Scientist: What is the target, and where does the binder sit?

Colleague: It is a MerR family transcriptional regulator from Ligilactobacillus saerimneri. A 92-residue minibinder covers a mostly helical site that also includes loops and a short strand. Every structure and binding outcome here is predicted, with nothing measured.

Scientist: The target sequence is: MKINMTNVNRIWKDLIFGIGEVSQITGVSARQIRYWEKKGYITPLDKEEAAMRRYGLPDLYQVSLIKHYLDEGFTLSKAAEKAQRAHDKYRKLKTFFKQRVKQVSFDEEDKGLIDLGQVTSPDGKQYHLVGCIRDGKNEFQLRPLTAEPDSKNE

The starting binder is: SEDDEGVSPEDLEELRKELQGVAKDSLGKMKKIIGNPKLTKKEGSKELAKVAKKAIKKLKKIAKKFEIDADKVEKLFLGDVVLKATFLLNLN

Co-folded model of the target and the binder:
């Protein structure tokens, strides 16, 4: 197969939305989005004419964050400040996810497994930490390393 | 090996459109859940999971169509779209 995960990662990072799509997804009017852009609270991907403005996933998240704080009653300037702080916390969470979540899979019965990598118990033994996704009963399991060869290191 | 050199621009654009469709649909539904003041945090999380499950079914079909690793595409979706929605639902 010619399409690899490097290509998929680039495509995902470069997803592009028009102002109408951002408005529909976030519930913020196109006029408000353009005003927030003018104020410097969001930055479109390219400097294009207004009719062809393009936004990425980070812009969708920023617009959603500002709207969240406006709905809580903050002024626009305060909402934008809080949105930036929330974005910084989110970046830390995303980094944790990228580092600790090794693989996610679902079987044909929609049972999910999350490989969270190795952990060391207080007695010094190492295990695979696995998240198990079940309807109504999500849980973590510790699985012995000897049951699965460590083949994740290519 | 230079895998990027062998990939058709038309195939990449088609994949991009498919992934964008899933993202647009999922984000729109999740925004309605996050913004619904009648939902408790627990109820919101349950509704987000339903949207994520449907999106994952679509991603499996896309991965099969383009012969890419479904688990990794699902990880991208979970780590970007679902994680952000869950963060927004639990913001404070």
């Amino acid at each position: 197969m010619k399409i690899n995960m490097t290509n998929v990662n680039r495509i995902w990072k470069d997803l592009i939305f028009g102002i109408g799509e951002v408005s529909q997804i976030t519930g913020v009017s196109a006029r408000q989005i353009r005003y927030w852009e003018k104020k410097g609270y969001i930055t479109p991907l390219d400097k294009e004419e207004a009719a062809m403005r393009r936004y990425g996933l980070p812009d969708l998240y920023q617009v959603s964050l500002i709207k969240h704080y406006l709905d809580e009653g903050f002024t626009l300037s305060k909402a934008a400040e809080k949105a930036q702080r929330a974005h910084d916390k989110y970046r830390k969470l995303k980094t944790f996810f990228k580092q600790r979540v090794k693989q996610v899979s679902f079987d044909e019965e929609d049972k999910g497994l999350i490989d969270l990598g190795q952990v060391t118990s207080p007695d010094g033994k190492q295990y695979h930490l696995v998240g198990c996704i079940r309807d109504g009963k999500n849980e973590f399991q510790l699985r012995p390393l000897t049951a699965e060869p460590d083949s994740k290191n290519e | 090996s230079e895998d990027d050199e062998g990939v058709s621009p038309e195939d990449l654009e088609e994949l991009r459109k498919e992934l964008q469709g899933v993202a647009k649909d999922s984000l729109g539904k999740m925004k309605k859940i996050i913004g619904n003041p009648k939902l408790t945090k627990k109820e919101g999380s349950k509704e987000l999971a339903k949207v994520a499950k449907k999106a994952i079914k679509k991603l499996k079909k896309i991965a099969k169509k383009f012969e890419i690793d479904a688990d990794k595409v699902e990880k991208l979706f979970l780590g970007d779209v679902v994680l952000k929605a869950t963060f927004l639902l639990n913001l404070n």

Call the best design so far the template, and compare each mutant with it. What about V to L at position 7 with F to Y at position 66? Both original residues touch target I3, and the valine also meets K2.

Colleague: The modelled interaction gets weaker. The mutant has no reliable placement, so its contacts cannot explain why.

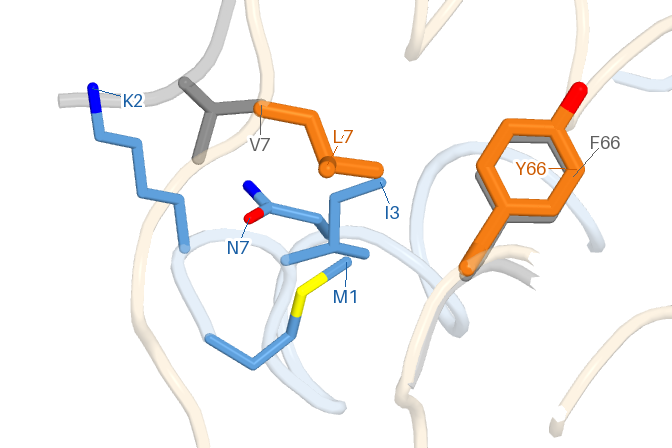
V to L at 7 and F to Y at 66, overlaid on the template's pose near target K2 and I3, with old side chains gray, new ones orange and target residues blue. Throughout, dashed lines are the polar contacts of just the one model drawn; only those that persist from model to model count as bonds in the text.

Scientist: And F to E at position 77 with G to M at position 79? The phenylalanine touches target W12, and the glycine backbone hydrogen-bonds to Y90.

Colleague: That is predicted to be damaging, and the pose is uncertain. Burying a charge or crowding the glycine's space could be responsible.

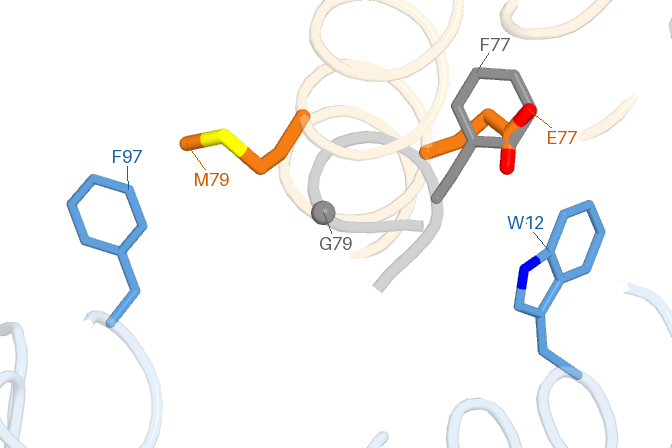
F to E at 77 and G to M at 79, near target W12 and F97.

Scientist: Take Q to V at position 20 and D to L at position 71. The glutamine hydrogen-bonds to the target's I16 backbone, the aspartate to its Q103.

Colleague: Predicted binding weakens, with no dependable pose. Neither new side chain can make those hydrogen bonds, which may matter.

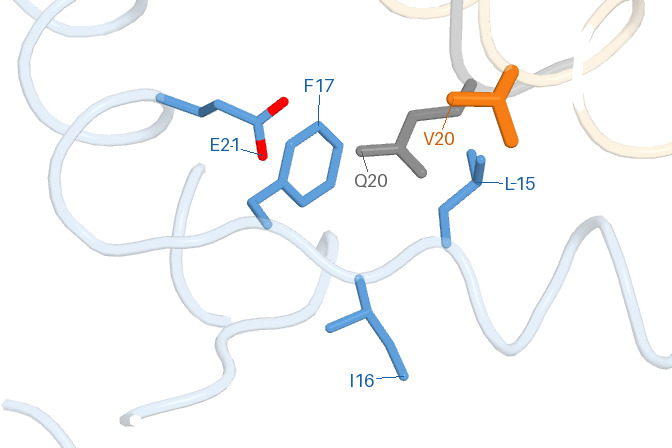
Q to V at 20, near target I16 and E21.

Scientist: What about Q to K at position 20, beside that same backbone, with K to L at position 31, where lysine touches target I25 and T26?

Colleague: The modelled interaction gets much stronger, and this becomes the template. Binder K20 keeps the backbone bond, lies against target L15 and F17, and forms a salt bridge with E21. Binder L31 meets target S64. The charge pairing plausibly helps, though neither mutation is isolated.

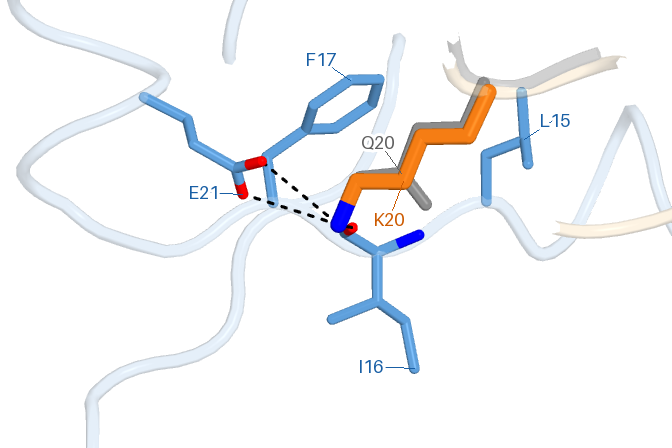
Q to K at 20, near target L15, I16, F17 and E21.

Scientist: And D to H at position 11, which only grazes target I3?

Colleague: It is predicted to be tolerated, and the template stays. Histidine reaches target M1 and I3, but these contacts apparently add little.

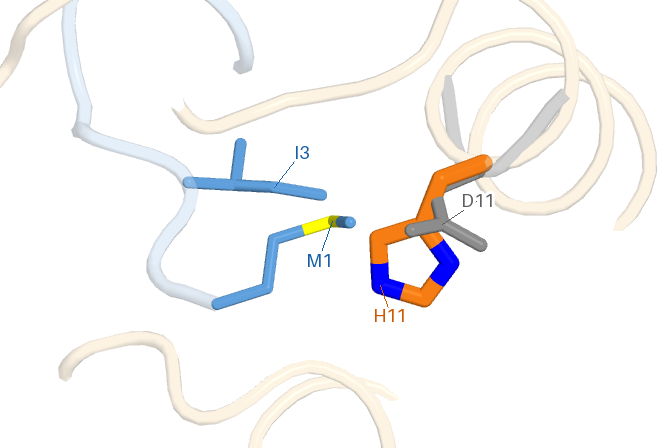
D to H at 11 near target M1 and I3, with the template overlaid on the new pose.

Scientist: How does L to S at position 76 fare? The leucine rests against target N9 and W12.

Colleague: The modelled interaction weakens. Serine hydrogen-bonds to target W12, probably a poor trade for leucine's close nonpolar fit.

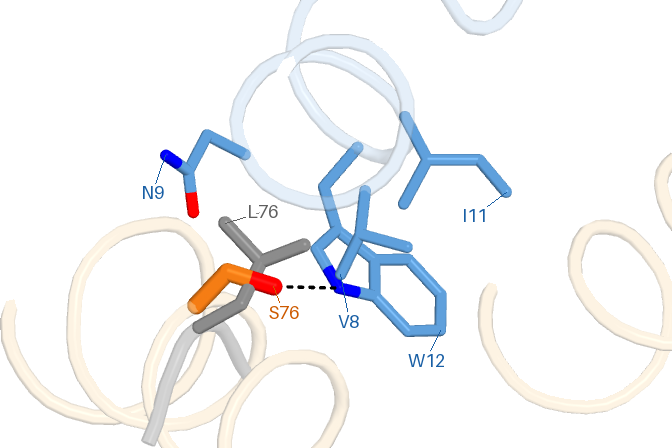
L to S at 76, near target N9 and W12.

Scientist: And L to T at position 76, replacing the same leucine?

Colleague: It too is predicted to be damaging. Threonine both touches and hydrogen-bonds to target W12, while binder D80 loses its bond to that residue. A small polar group seems unable to stand in for leucine.

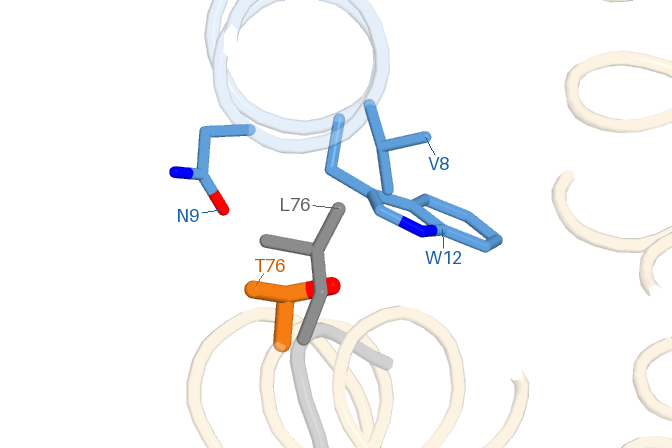
L to T at 76, near target V8, N9 and W12.

Scientist: Consider K to I at position 20 with N to K at position 92. The original lysine bonds to target I16 and E21, and the asparagine skims H68 and E72.

Colleague: The computed interaction gets weaker. Binder I20 touches target I11 and L15, and binder K92 meets target H68. These probably fail to repay the lost hydrogen bond and salt bridge.

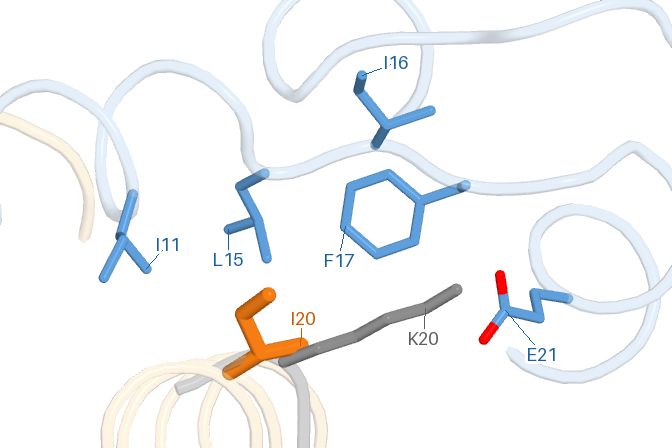
K to I at 20, near target I11, L15 and E21.

Scientist: What of V to I at position 7 with F to S at position 87? The valine touches target I3, and the ring lies against K89, Y90 and L93.

Colleague: The pair is predicted to be damaging. Isoleucine contacts target K2 and I3, but serine hardly reaches Y90 and L93. Losing the ring is the likelier cause.

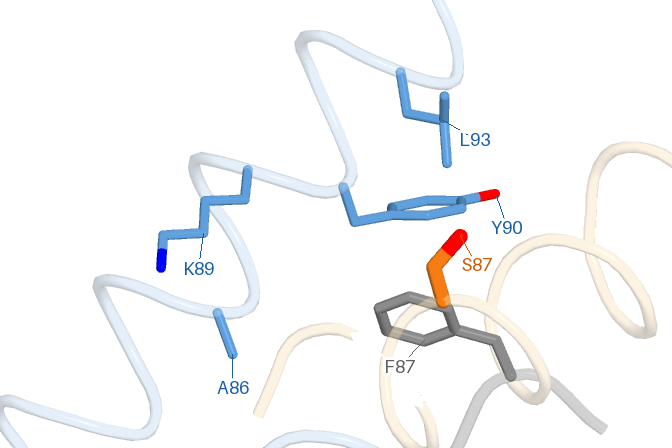
F to S at 87, near target K89, Y90 and L93.

Scientist: And D to Y at position 11 with F to Y at position 66? The aspartate brushes target I3, and the phenylalanine rests on it.

Colleague: Predicted binding is about unchanged, so the template stands. Both tyrosines touch target I3, suggesting room for polar rings here.

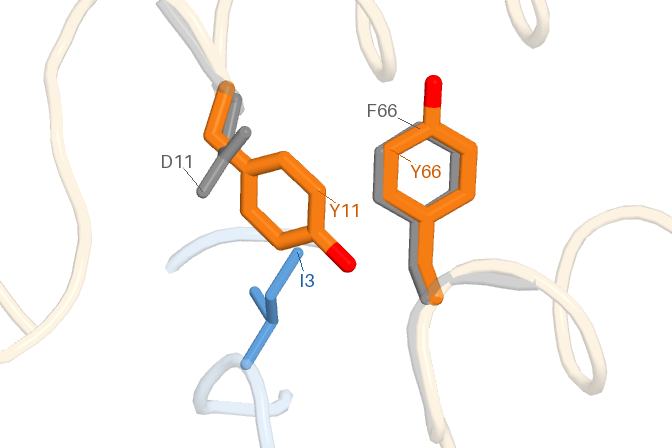
D to Y at 11 and F to Y at 66 near target I3, with the template overlaid on the new pose.

Scientist: How about V to L at position 7 with L to Y at position 12? Both originals contact target I3, and the leucine also meets N7.

Colleague: The modelled interaction gets weaker. Tyrosine adds a hydrogen bond to the target's N7 backbone, but binder L7 makes only glancing contact, and binder F66 loses target I3. The extra bulk may disturb neighbouring packing.

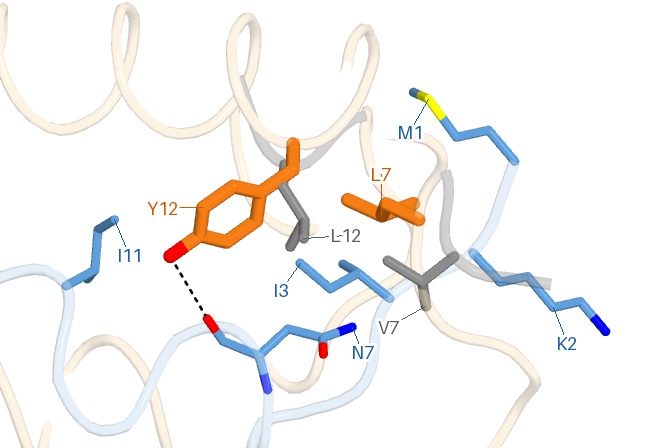
V to L at 7 and L to Y at 12, near target I3 and N7.

Scientist: Take D to A at position 11, at the fringe of target I3, with A to V at position 23, which touches target W12.

Colleague: This is predicted to be advantageous, and both mutations enter the template. Binder A11 still only grazes target I3, while binder V23 contacts target W12 and L15. Binder L27 and L31 also gain target I25. Valine may fill a hydrophobic gap, though removing the aspartate could contribute.

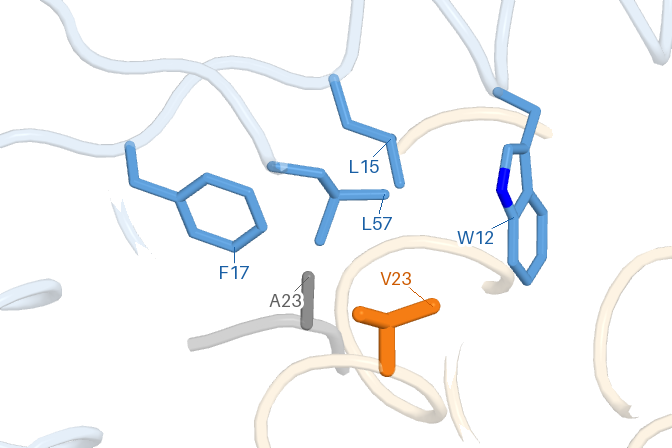
A to V at 23, near target W12 and L15.

Scientist: And K to A at position 24 with L to M at position 76? The lysine pairs with target E21 and touches I25, and the leucine contacts W12.

Colleague: Computed binding weakens. Methionine touches target N9 and W12, but alanine gives up the salt bridge. Either that loss or a poorer fit without leucine could explain it.

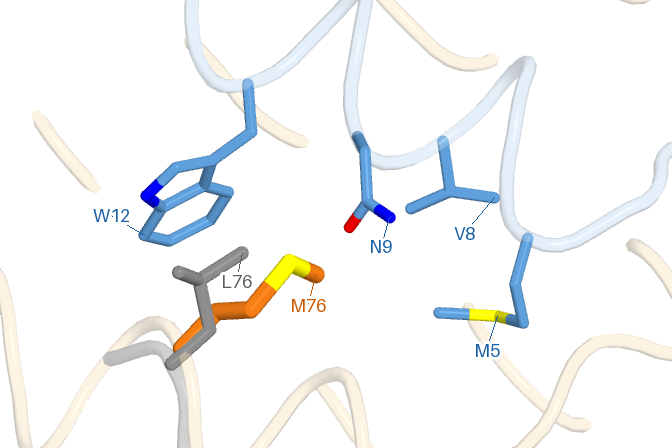
L to M at 76, near target N9 and W12.

Scientist: What about E to K at position 2 with F to V at position 87? The glutamate has no lasting contact, and the ring meets target A86, K89 and Y90.

Colleague: They are predicted to be damaging. Lysine finds no steady partner, and valine keeps only target Y90, probably being too short to span the patch.

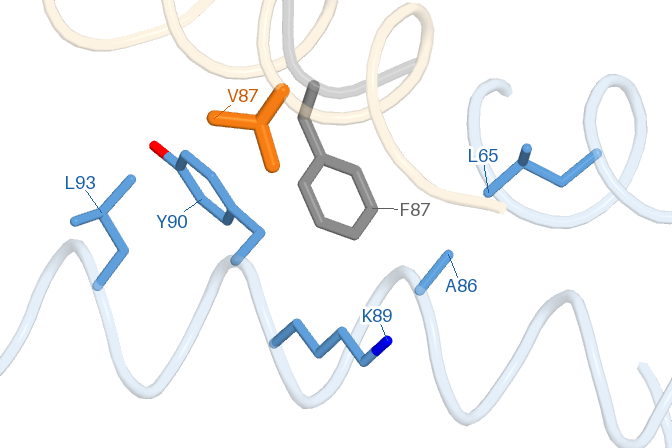
F to V at 87, near target A86, K89 and Y90.

Scientist: And F to N at position 87 alone, on that same patch?

Colleague: The modelled interaction gets weaker. Asparagine hydrogen-bonds to target Y61 but loses the ring's contacts, suggesting that broad nonpolar coverage matters more.

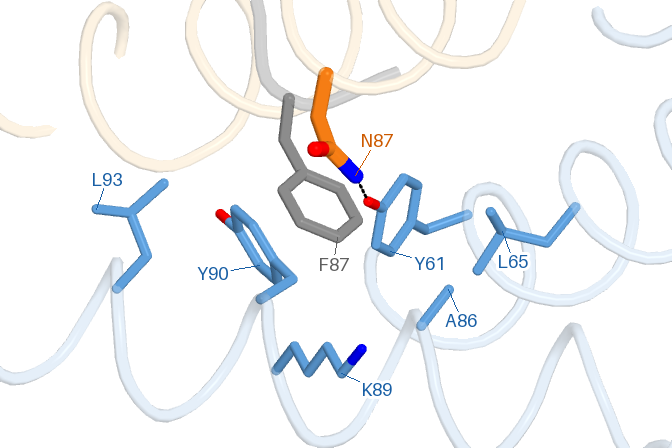
F to N at 87, near target Y61 and Y90.

Scientist: How does K to F at position 84 fare? The lysine lies against target Y61 and Y90.

Colleague: The modelled interaction gets stronger, making this the template. Phenylalanine keeps both tyrosine contacts and adds target S64 and L65, although binder L88 loses the latter. These largely aromatic and nonpolar surroundings probably suit a ring better than a charge.

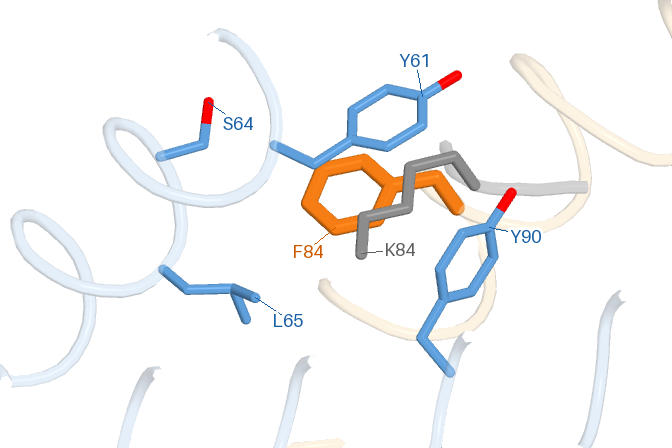
K to F at 84, near target Y61, S64, L65 and Y90.

Scientist: Which design ranks highest overall?

Colleague: The one carrying A11, K20, V23, L31 and F84, whose predicted interaction is much stronger than the starting binder's. Its sequence is: SEDDEGVSPEALEELRKELKGVVKDSLGKMLKIIGNPKLTKKEGSKELAKVAKKAIKKLKKIAKKFEIDADKVEKLFLGDVVLFATFLLNLN

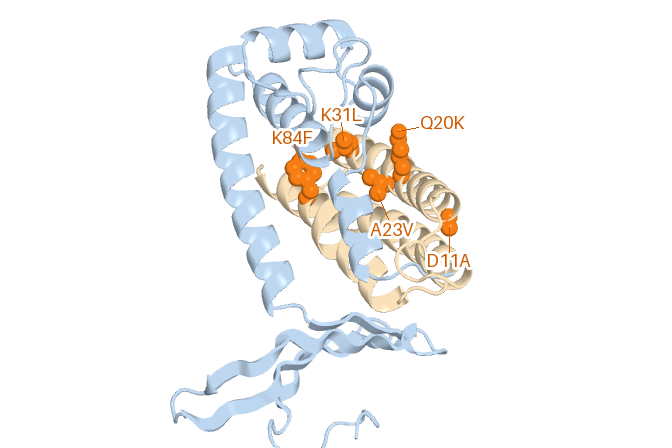
The whole complex, with the target pale blue, the binder pale orange and side chains that differ from the start as orange spheres.

Scientist: So what does this target want from a binder?

Colleague: The predictions favor aromatic rings at binder positions 84 and 87, around target Y90. Against target W12, they favor nonpolar side chains: leucine at 76 and, judging from paired mutations, valine at 23 and phenylalanine at 77. Paired mutations also point to lysines at 20 and 24, facing target E21, and possibly leucine at 31. Binder D80 bonds to target W12, Y61, Y90 and K94, and binder L83 sits against target L93 and F97, though no mutant tests either. Position 11 accepts varied side chains.

The predictions argue against small or polar replacements at 76 and 87, even ones that add a hydrogen bond. Less certainly, they argue against removing the salt bridges to target E21 or adding bulk at binder positions 7 and 12.